# Editing a minibinder against an HTH cro/C1-type domain-containing protein

An aspartate flanked by glutamates marks the site considered here, on a helix of an HTH cro/C1-type domain-containing protein. Beside this acidic stretch lie a loop bearing phenylalanine and proline, and another helix that presents leucines.

Target sequence: MKMFNPPHPGEIIADSLEELGLGIRDLARALNVAPSTVQRLVSCKAAVTPEMAIKLSQVLGSSPRLWLKLQETYSLDKAEKTVDISKLTPLFKSAHVSHT

Starting minibinder, 66 residues: SQKMEILLLLAGLIKAAYRGAKRAARAGDPARYRREMRKFDRRMEWFLLYADDADERWIERELEKI

Predicted complex (target, then binder):
């Protein structure tokens, strides 16, 4: 199904804050980071790092792997639409399958 | 599993918007109703990205409890 692109984790974070009735500064305090760090996350301008994923799991719940999976899904989808592989040559030749 | 965790997180957000829409309808507040339904629709689209048919039936049953 191709209804739309996967969301950046920042969209999920922003929606979670809205439902909690909290703002950027509230989350920054809870995560022990600068408000600008949270602003970049919720505006989808910063990636979720492993350190941030651990902090998010403590503060918003779920697991670090959930937050990293959301980021991975978004980032891979975006890269697949922009990365040109037409000039890339496989190192394994078609008649050679040992790499598998 | 990460899929189940994602679906549970999104289900919580979906239910919150659904409850908000029902409150807005009871209050006769069409602007709030439209806002809550836009959130519901967006969150449901995220859910459906990860969901199989059983998950879709599950969320439908959850919403009927509300």
């Amino acid at each position: 199904m191709k209804m739309f692109n996967p969301p950046h984790p920042g969209e999920i974070i922003a929606d979670s804050l809205e439902e909690l009735g909290l703002g950027i500064r509230d989350l920054a305090r809870a995560l022990n980071v600068a408000p600008s760090t949270v602003q970049r996350l919720v505006s989808c301008k910063a990636a979720v790092t492993p350190e941030m994923a651990i902090k998010l799991s403590q503060v918003l719940g779920s697991s670090p792997r959930l937050w990293l999976k959301l980021q991975e899904t978004y980032s891979l989808d975006k890269a697949e639409k922009t990365v040109d592989i037409s000039k890339l040559t496989p190192l394994f030749k078609s008649a050679h399958v040992s790499h598998t | 599993s990460q899929k189940m965790e994602i679906l549970l997180l999104l289900a919580g957000l979906i239910k919150a918007a659904y409850r908000g829409a029902k409150r807005a309808a009871r209050a006769g507040d069409p602007a709030r109703y439209r806002r809550e339904m836009r959130k519901f629709d967006r969150r449901m689209e995220w859910f459906l990205l990860y969901a199989d048919d059983a998950d879709e039936r599950w969320i439908e049953r959850e919403l009927e409890k509300i």

All structures and binding effects described here were computed, and none was measured.

In the starting model, the binder's helix 2 faced that aspartate, target Asp15, along with the neighboring glutamates and the loop. Binder helix 1 ran from target Leu66 and Leu70 to the acidic stretch. Each mutant was made from, and compared with, the best design up to that point, called the parent sequence. Edits always refer to the binder, and only those with a predicted gain were kept.

## Trp46→Phe

Trp46, on binder helix 2, lay against target Pro7, Glu11, Ile12 and Asp15. Replacing it with phenylalanine gave a predicted loss. The mutant could not be placed reliably on the target, perhaps because the smaller ring could not span loop and helix as the indole had.

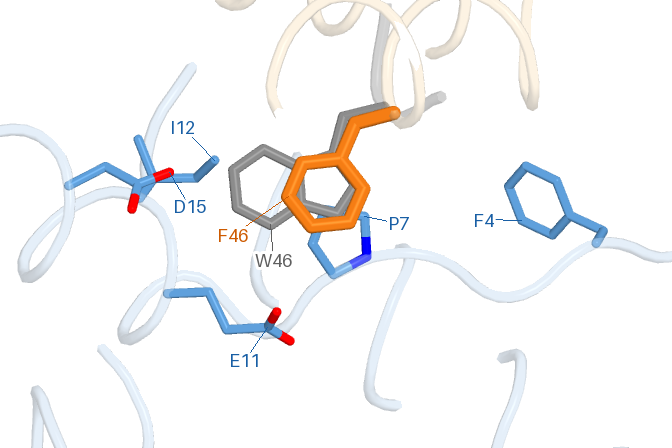
Trp46→Phe, with the old side chain in gray, the new one in orange, and target Phe4, Pro7, Glu11, Ile12 and Asp15 in blue. In every panel, a dashed line is a polar contact in that particular model; the description keeps to bonds found in a majority of the models.

## Glu5→Arg

On helix 1, binder Glu5 hydrogen-bonded to target Ser63 and rested against Leu66. Arginine here was expected to reduce affinity. No dependable binding arrangement emerged, but a plausible cause is that arginine cannot accept a hydrogen bond as a carboxylate does.

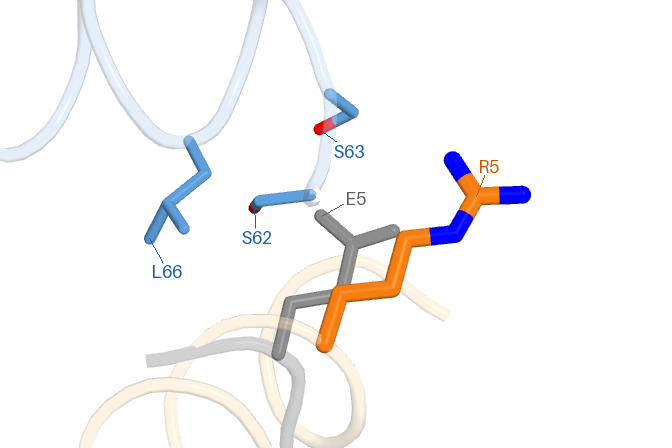
Glu5→Arg beside target Ser62, Ser63 and Leu66.

## Tyr50→Ile

Binder Tyr50, on helix 2, only grazed target Leu70 and Thr73. The edit to isoleucine was predicted to be damaging. The resulting complex was uncertain, and the tyrosine's faint contacts do not explain the loss.

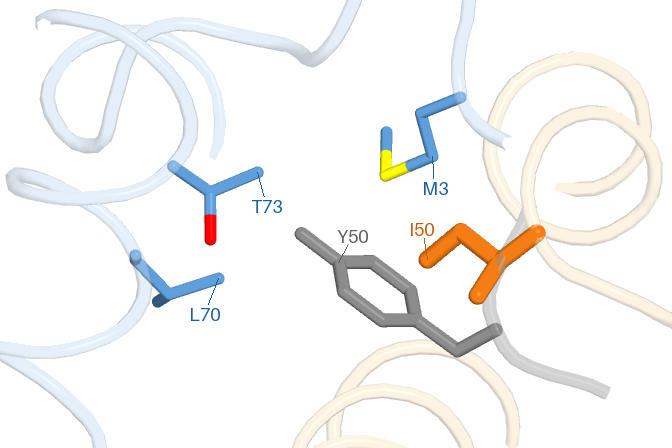
Tyr50→Ile with target Met3, Leu70 and Thr73.

## Glu45→Ser

Serine replaced Glu45, a helix 2 residue that leaned on Phe4 in the target's loop. The result was a large predicted gain, and the edit entered the parent sequence. Ser45 made no consistent target contact in this mutant, so the benefit may have come from removing a sizable charged group from beside a nonpolar ring.

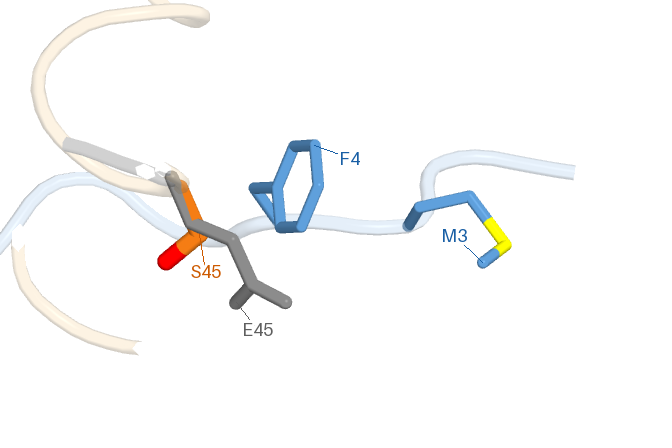
Glu45→Ser near target Met3 and Phe4.

## Arg43→His

Arg43 of binder helix 2 lay along target Asp15 and Glu19 and formed salt bridges with them. Histidine was expected to reduce affinity sharply. The mutant had no well-defined placement. Being shorter and mostly uncharged at neutral pH, histidine probably could not maintain those bridges.

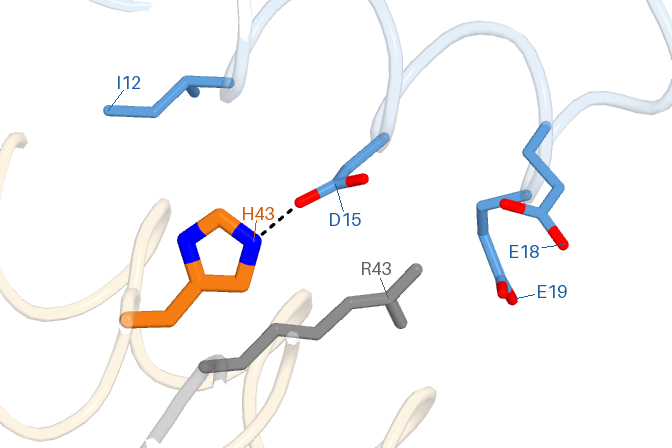
Arg43→His among target Ile12, Asp15, Glu18 and Glu19.

## Arg43→Lys

The same arginine, paired with target Asp15 and Glu19, was next changed to lysine. A large predicted loss followed, with no reliable model of the complex. Positive charge alone was apparently insufficient: arginine's broad guanidinium group can share hydrogen bonds between carboxylates more readily than lysine's amine.

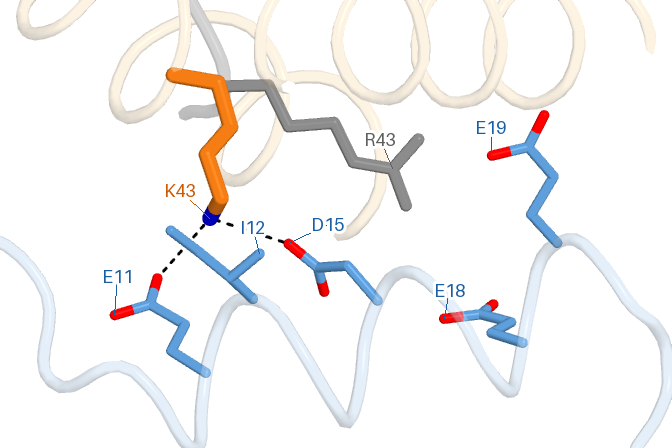
Arg43→Lys with target Glu11, Ile12, Asp15, Glu18 and Glu19.

## Arg42→Tyr

The adjacent binder residue, Arg42, also formed a salt bridge with target Asp15. Tyrosine in its place was predicted to be severely damaging. The binding geometry was left unresolved, though a neutral ring would presumably do little to offset the target's negative charge.

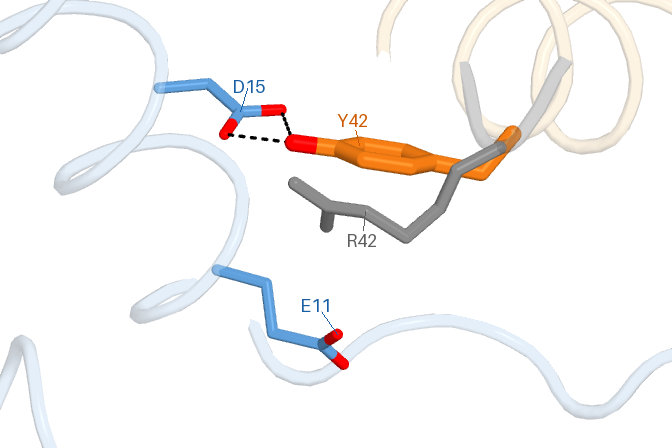
Arg42→Tyr facing target Glu11 and Asp15.

## Arg42→Met

Another mutant exchanged binder Arg42, the partner of target Asp15, for methionine. It carried a large predicted loss and lacked a trustworthy bound structure. Methionine is long and flexible like arginine, which suggests that the charged tip was what mattered.

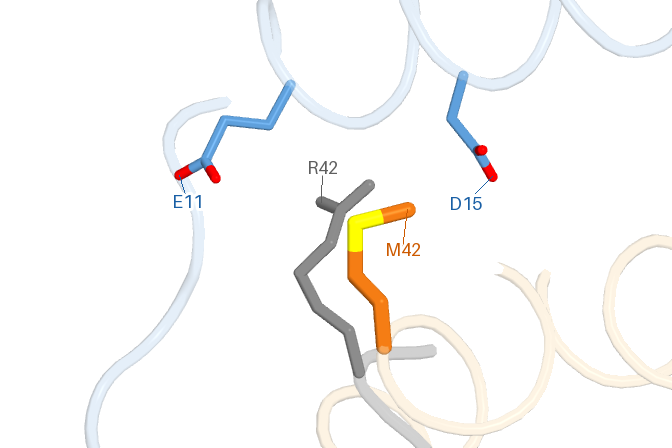
Arg42→Met alongside target Glu11 and Asp15.

## Tyr50→Phe

In the parent sequence containing Ser45, binder Tyr50 brushed target Pro6, Leu70 and Thr73. Phenylalanine was expected to reduce affinity greatly. The new ring held no persistent target contact. Since only the hydroxyl was removed, that group appears important, although the contacts do not reveal why.

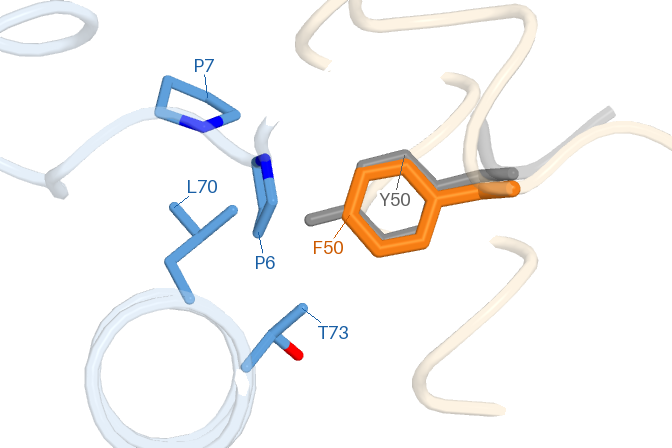
Tyr50→Phe with target Pro6, Pro7, Leu70 and Thr73.

## Trp46→Asn

Asparagine replaced the binder tryptophan that covered target Pro7, Glu11, Ile12 and Asp15. The predicted loss was large. Asn46 still touched Pro7 and hydrogen-bonded to Glu11, but no longer reached Ile12 or Asp15. Elsewhere, binder Arg42 and Arg43 gained salt bridges to target Glu11 and Glu18, respectively, while binder Glu5 left target Leu66. Added polar contacts seemingly could not replace a broad buried ring.

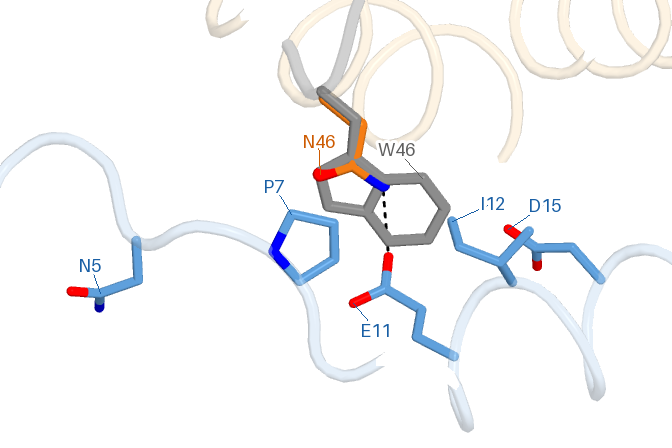
Trp46→Asn amid target Asn5, Pro7, Glu11, Ile12 and Asp15.

## Leu13→Arg

Leu13, on binder helix 1, sat against target Asp15. The edit to arginine was predicted to be highly damaging. Arg13 formed a salt bridge with Asp15 and a hydrogen bond with target Ser16, and further contacts appeared elsewhere. However, binder Leu9 came away from target Ile12, and binder Ala16 from target Glu19. Accommodating the long side chain may have cost more in helix 1 packing than its charge returned.

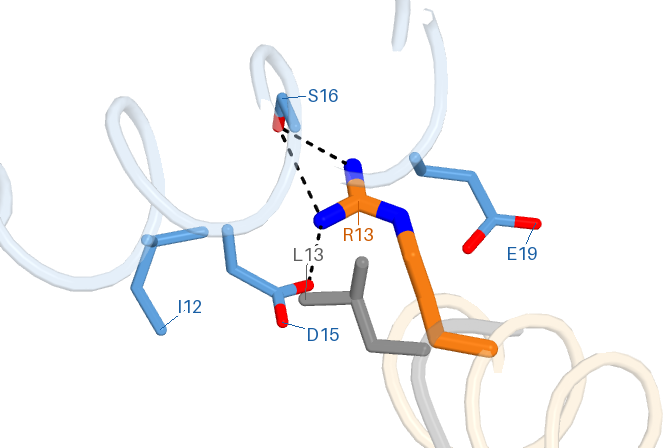
Leu13→Arg beside target Ile12, Asp15, Ser16 and Glu19.

## Ala16→Leu

A turn further along helix 1, binder Ala16 touched target Glu19. Leucine there brought a large predicted loss. It retained the Glu19 contact, but despite some new contacts elsewhere, binder Leu9 and Leu13 parted from target Ile12 and Asp15, and binder Lys39 lost its salt bridge to target Glu18. The extra bulk may have wedged the helices apart.

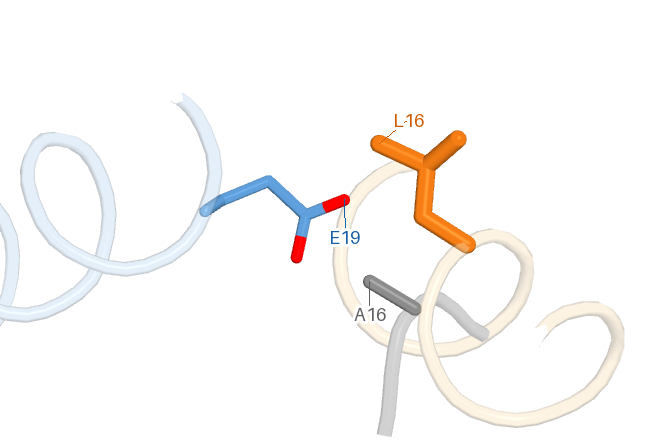
Ala16→Leu next to target Glu19.

## Arg42→Asp

This edit put aspartate where binder Arg42 had bridged to target Asp15. It was expected to reduce affinity substantially, and no convincing complex was obtained. As with tyrosine and methionine, the positive charge was gone, and repulsion from the acidic helix probably added to the cost.

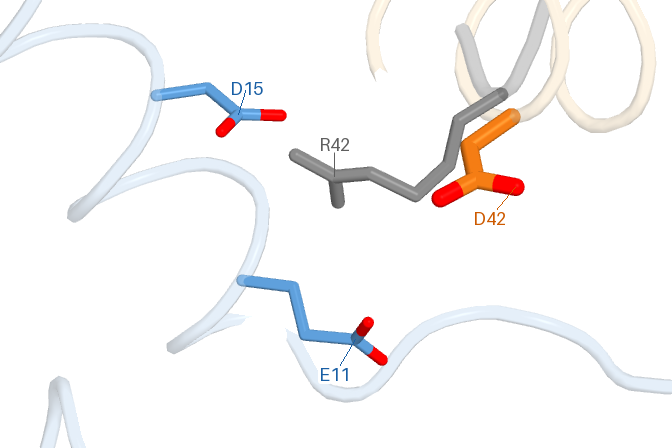
Arg42→Asp opposite target Glu11 and Asp15.

## Ser45→Tyr

Binder Ser45, which had no regular partner on the target, was changed to tyrosine. This was a large predicted loss, and the mutant's position on the target was doubtful. Serine had now outranked both glutamate and tyrosine, suggesting that there is little room beside the target's loop.

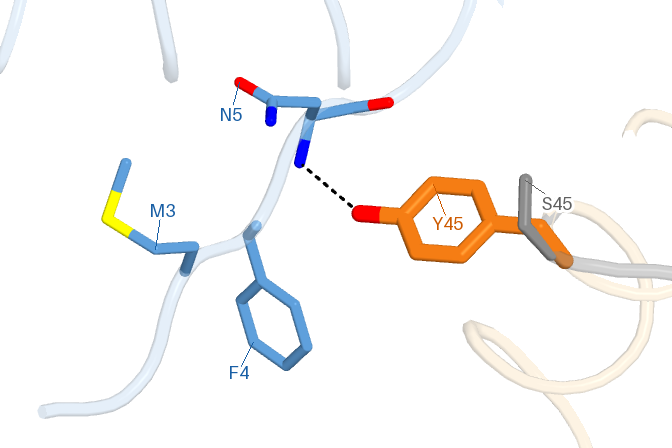
Ser45→Tyr near target Met3, Phe4 and Asn5.

## Glu5→Asp

Aspartate took the place of binder Glu5, which had contacted target Ser63 and Leu66. The edit was predicted to be strongly damaging. Asp5 merely skimmed target Ser62, Ser63 and Leu66, without the hydrogen bond, and binder Leu9 also lost Leu66. Together with the arginine mutant, this implies a need for an acceptor with glutamate's reach.

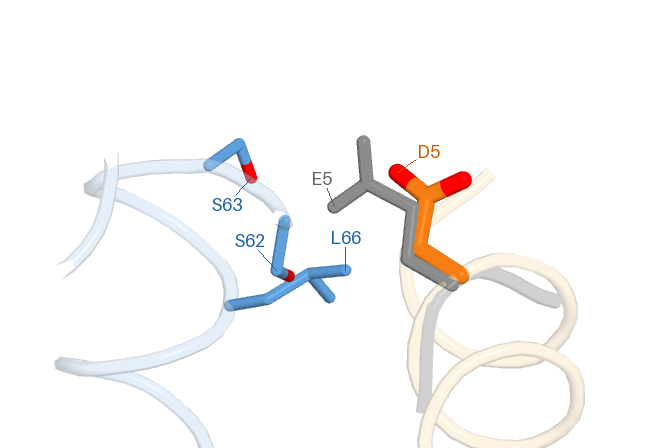
Glu5→Asp with target Ser62, Ser63 and Leu66.

## Tyr50→Met

Binder Tyr50, in light contact with target Pro6, Leu70 and Thr73, became methionine. The mutant showed a large predicted loss and no clear binding mode. Branched, aromatic and flexible nonpolar replacements had all fallen short, so tyrosine may have a structural role that its target contacts do not show.

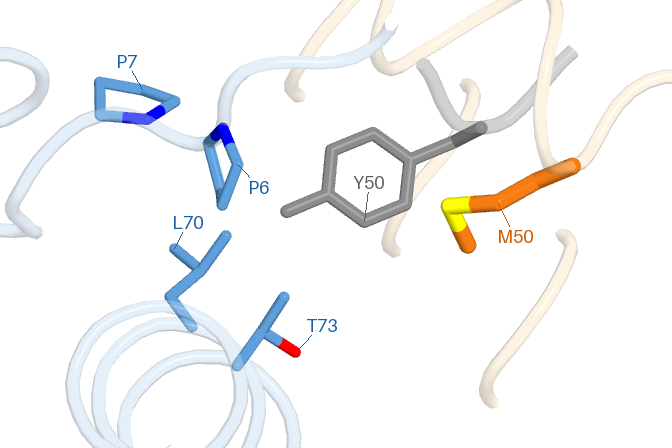
Tyr50→Met beside target Pro6, Pro7, Leu70 and Thr73.

## Ile6→Leu

Ile6 of binder helix 1 nestled among target Leu66, Lys69 and Leu70. Its isomer leucine was expected to reduce affinity considerably. Leu6 kept the leucine contacts but missed Lys69. Binder Leu9 also lost target Leu66, while binder Leu13 picked up target Glu19. With size and hydrophobicity nearly unchanged, the position of the branch likely determined the fit.

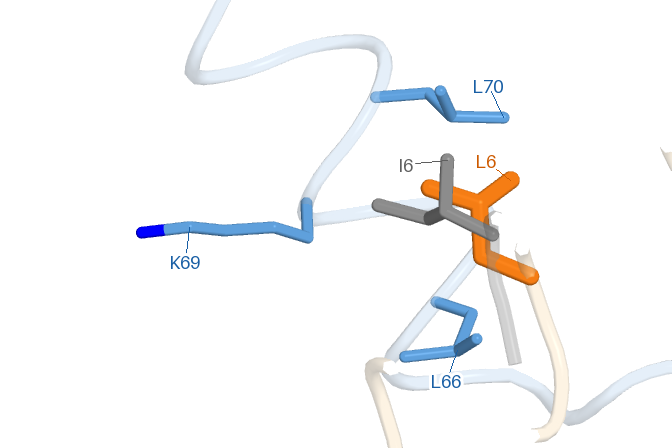
Ile6→Leu against target Leu66, Lys69 and Leu70.

## Arg35→Tyr

Arg35, on binder helix 2, made no lasting contact with the target. Tyrosine was predicted to be advantageous, and it joined Ser45 in the parent sequence. Tyr35 lay against target Glu18 and hydrogen-bonded to it. This probably extended the interface, since a tyrosine can cover a glutamate's nonpolar stem while donating a hydrogen bond to its carboxylate.

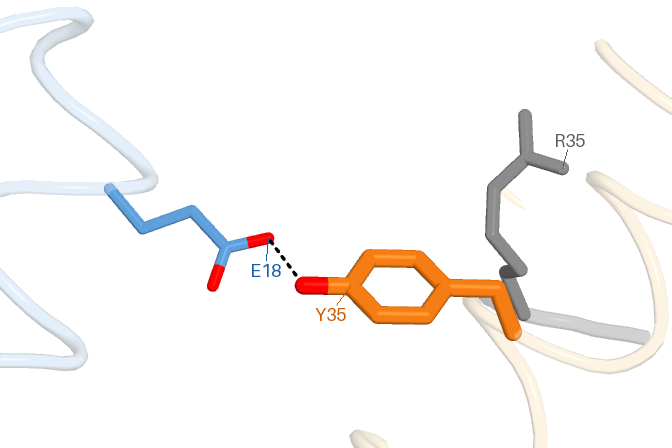
Arg35→Tyr next to target Glu18.

## Gln2→Val

Near the start of helix 1, binder Gln2 rested on target Arg65. Valine was expected to enhance affinity, and the edit was kept. Val2 contacted target Lys69 as well as Arg65, while binder Glu5 gained a hydrogen bond to the backbone of target Ser63 and gave up its Leu66 contact. A compact nonpolar group may suit the hydrocarbon stems of these basic residues.

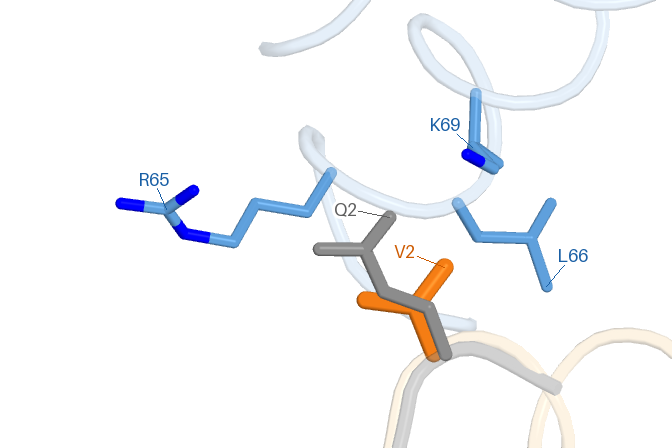
Gln2→Val with target Arg65, Leu66 and Lys69.

## Gln2→Val + Arg35→Tyr + Glu45→Ser

The best design overall combined Gln2→Val + Arg35→Tyr + Glu45→Ser, for a large predicted gain over the start.

Final sequence: SVKMEILLLLAGLIKAAYRGAKRAARAGDPARYRYEMRKFDRRMSWFLLYADDADERWIERELEKI

Its interface was modelled with confidence. In this complex, binder Ser45 did touch target Phe4, as did binder Leu48 and Leu49.

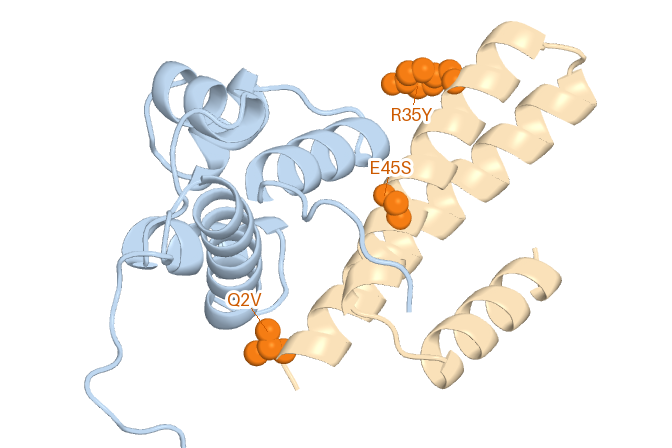
The whole final complex, with the target in pale blue, the binder in pale orange, and side chains that differ from the start as orange spheres.

## What this target wants from a binder

Opposite the target's acidic helix, the predictions favor arginine at binder positions 42 and 43 to engage target Asp15, with position 43 also reaching Glu19. They favor tryptophan at 46 to span loop and helix, tyrosine at 35 against target Glu18, and a small residue such as serine at 45 beside target Phe4. Tyrosine is also preferred at 50, for reasons that remain unclear. Binder Leu9, Lys39 and Leu49 contribute modelled contacts too, but were never varied.

On binder helix 1, the predictions favor valine at 2 and isoleucine at 6 against the target helix bearing Lys69, glutamate at 5 to reach target Ser63, and leucine at 13 and alanine at 16 for a close fit.

They disfavor shrinking the tryptophan, replacing the arginines at 42 and 43, adding bulk at 16 or 45, and placing arginine at 13, even though it forms a salt bridge. Chemical resemblance offered little protection: lysine at 43, aspartate at 5, leucine at 6 and phenylalanine at 50 each brought a large predicted loss.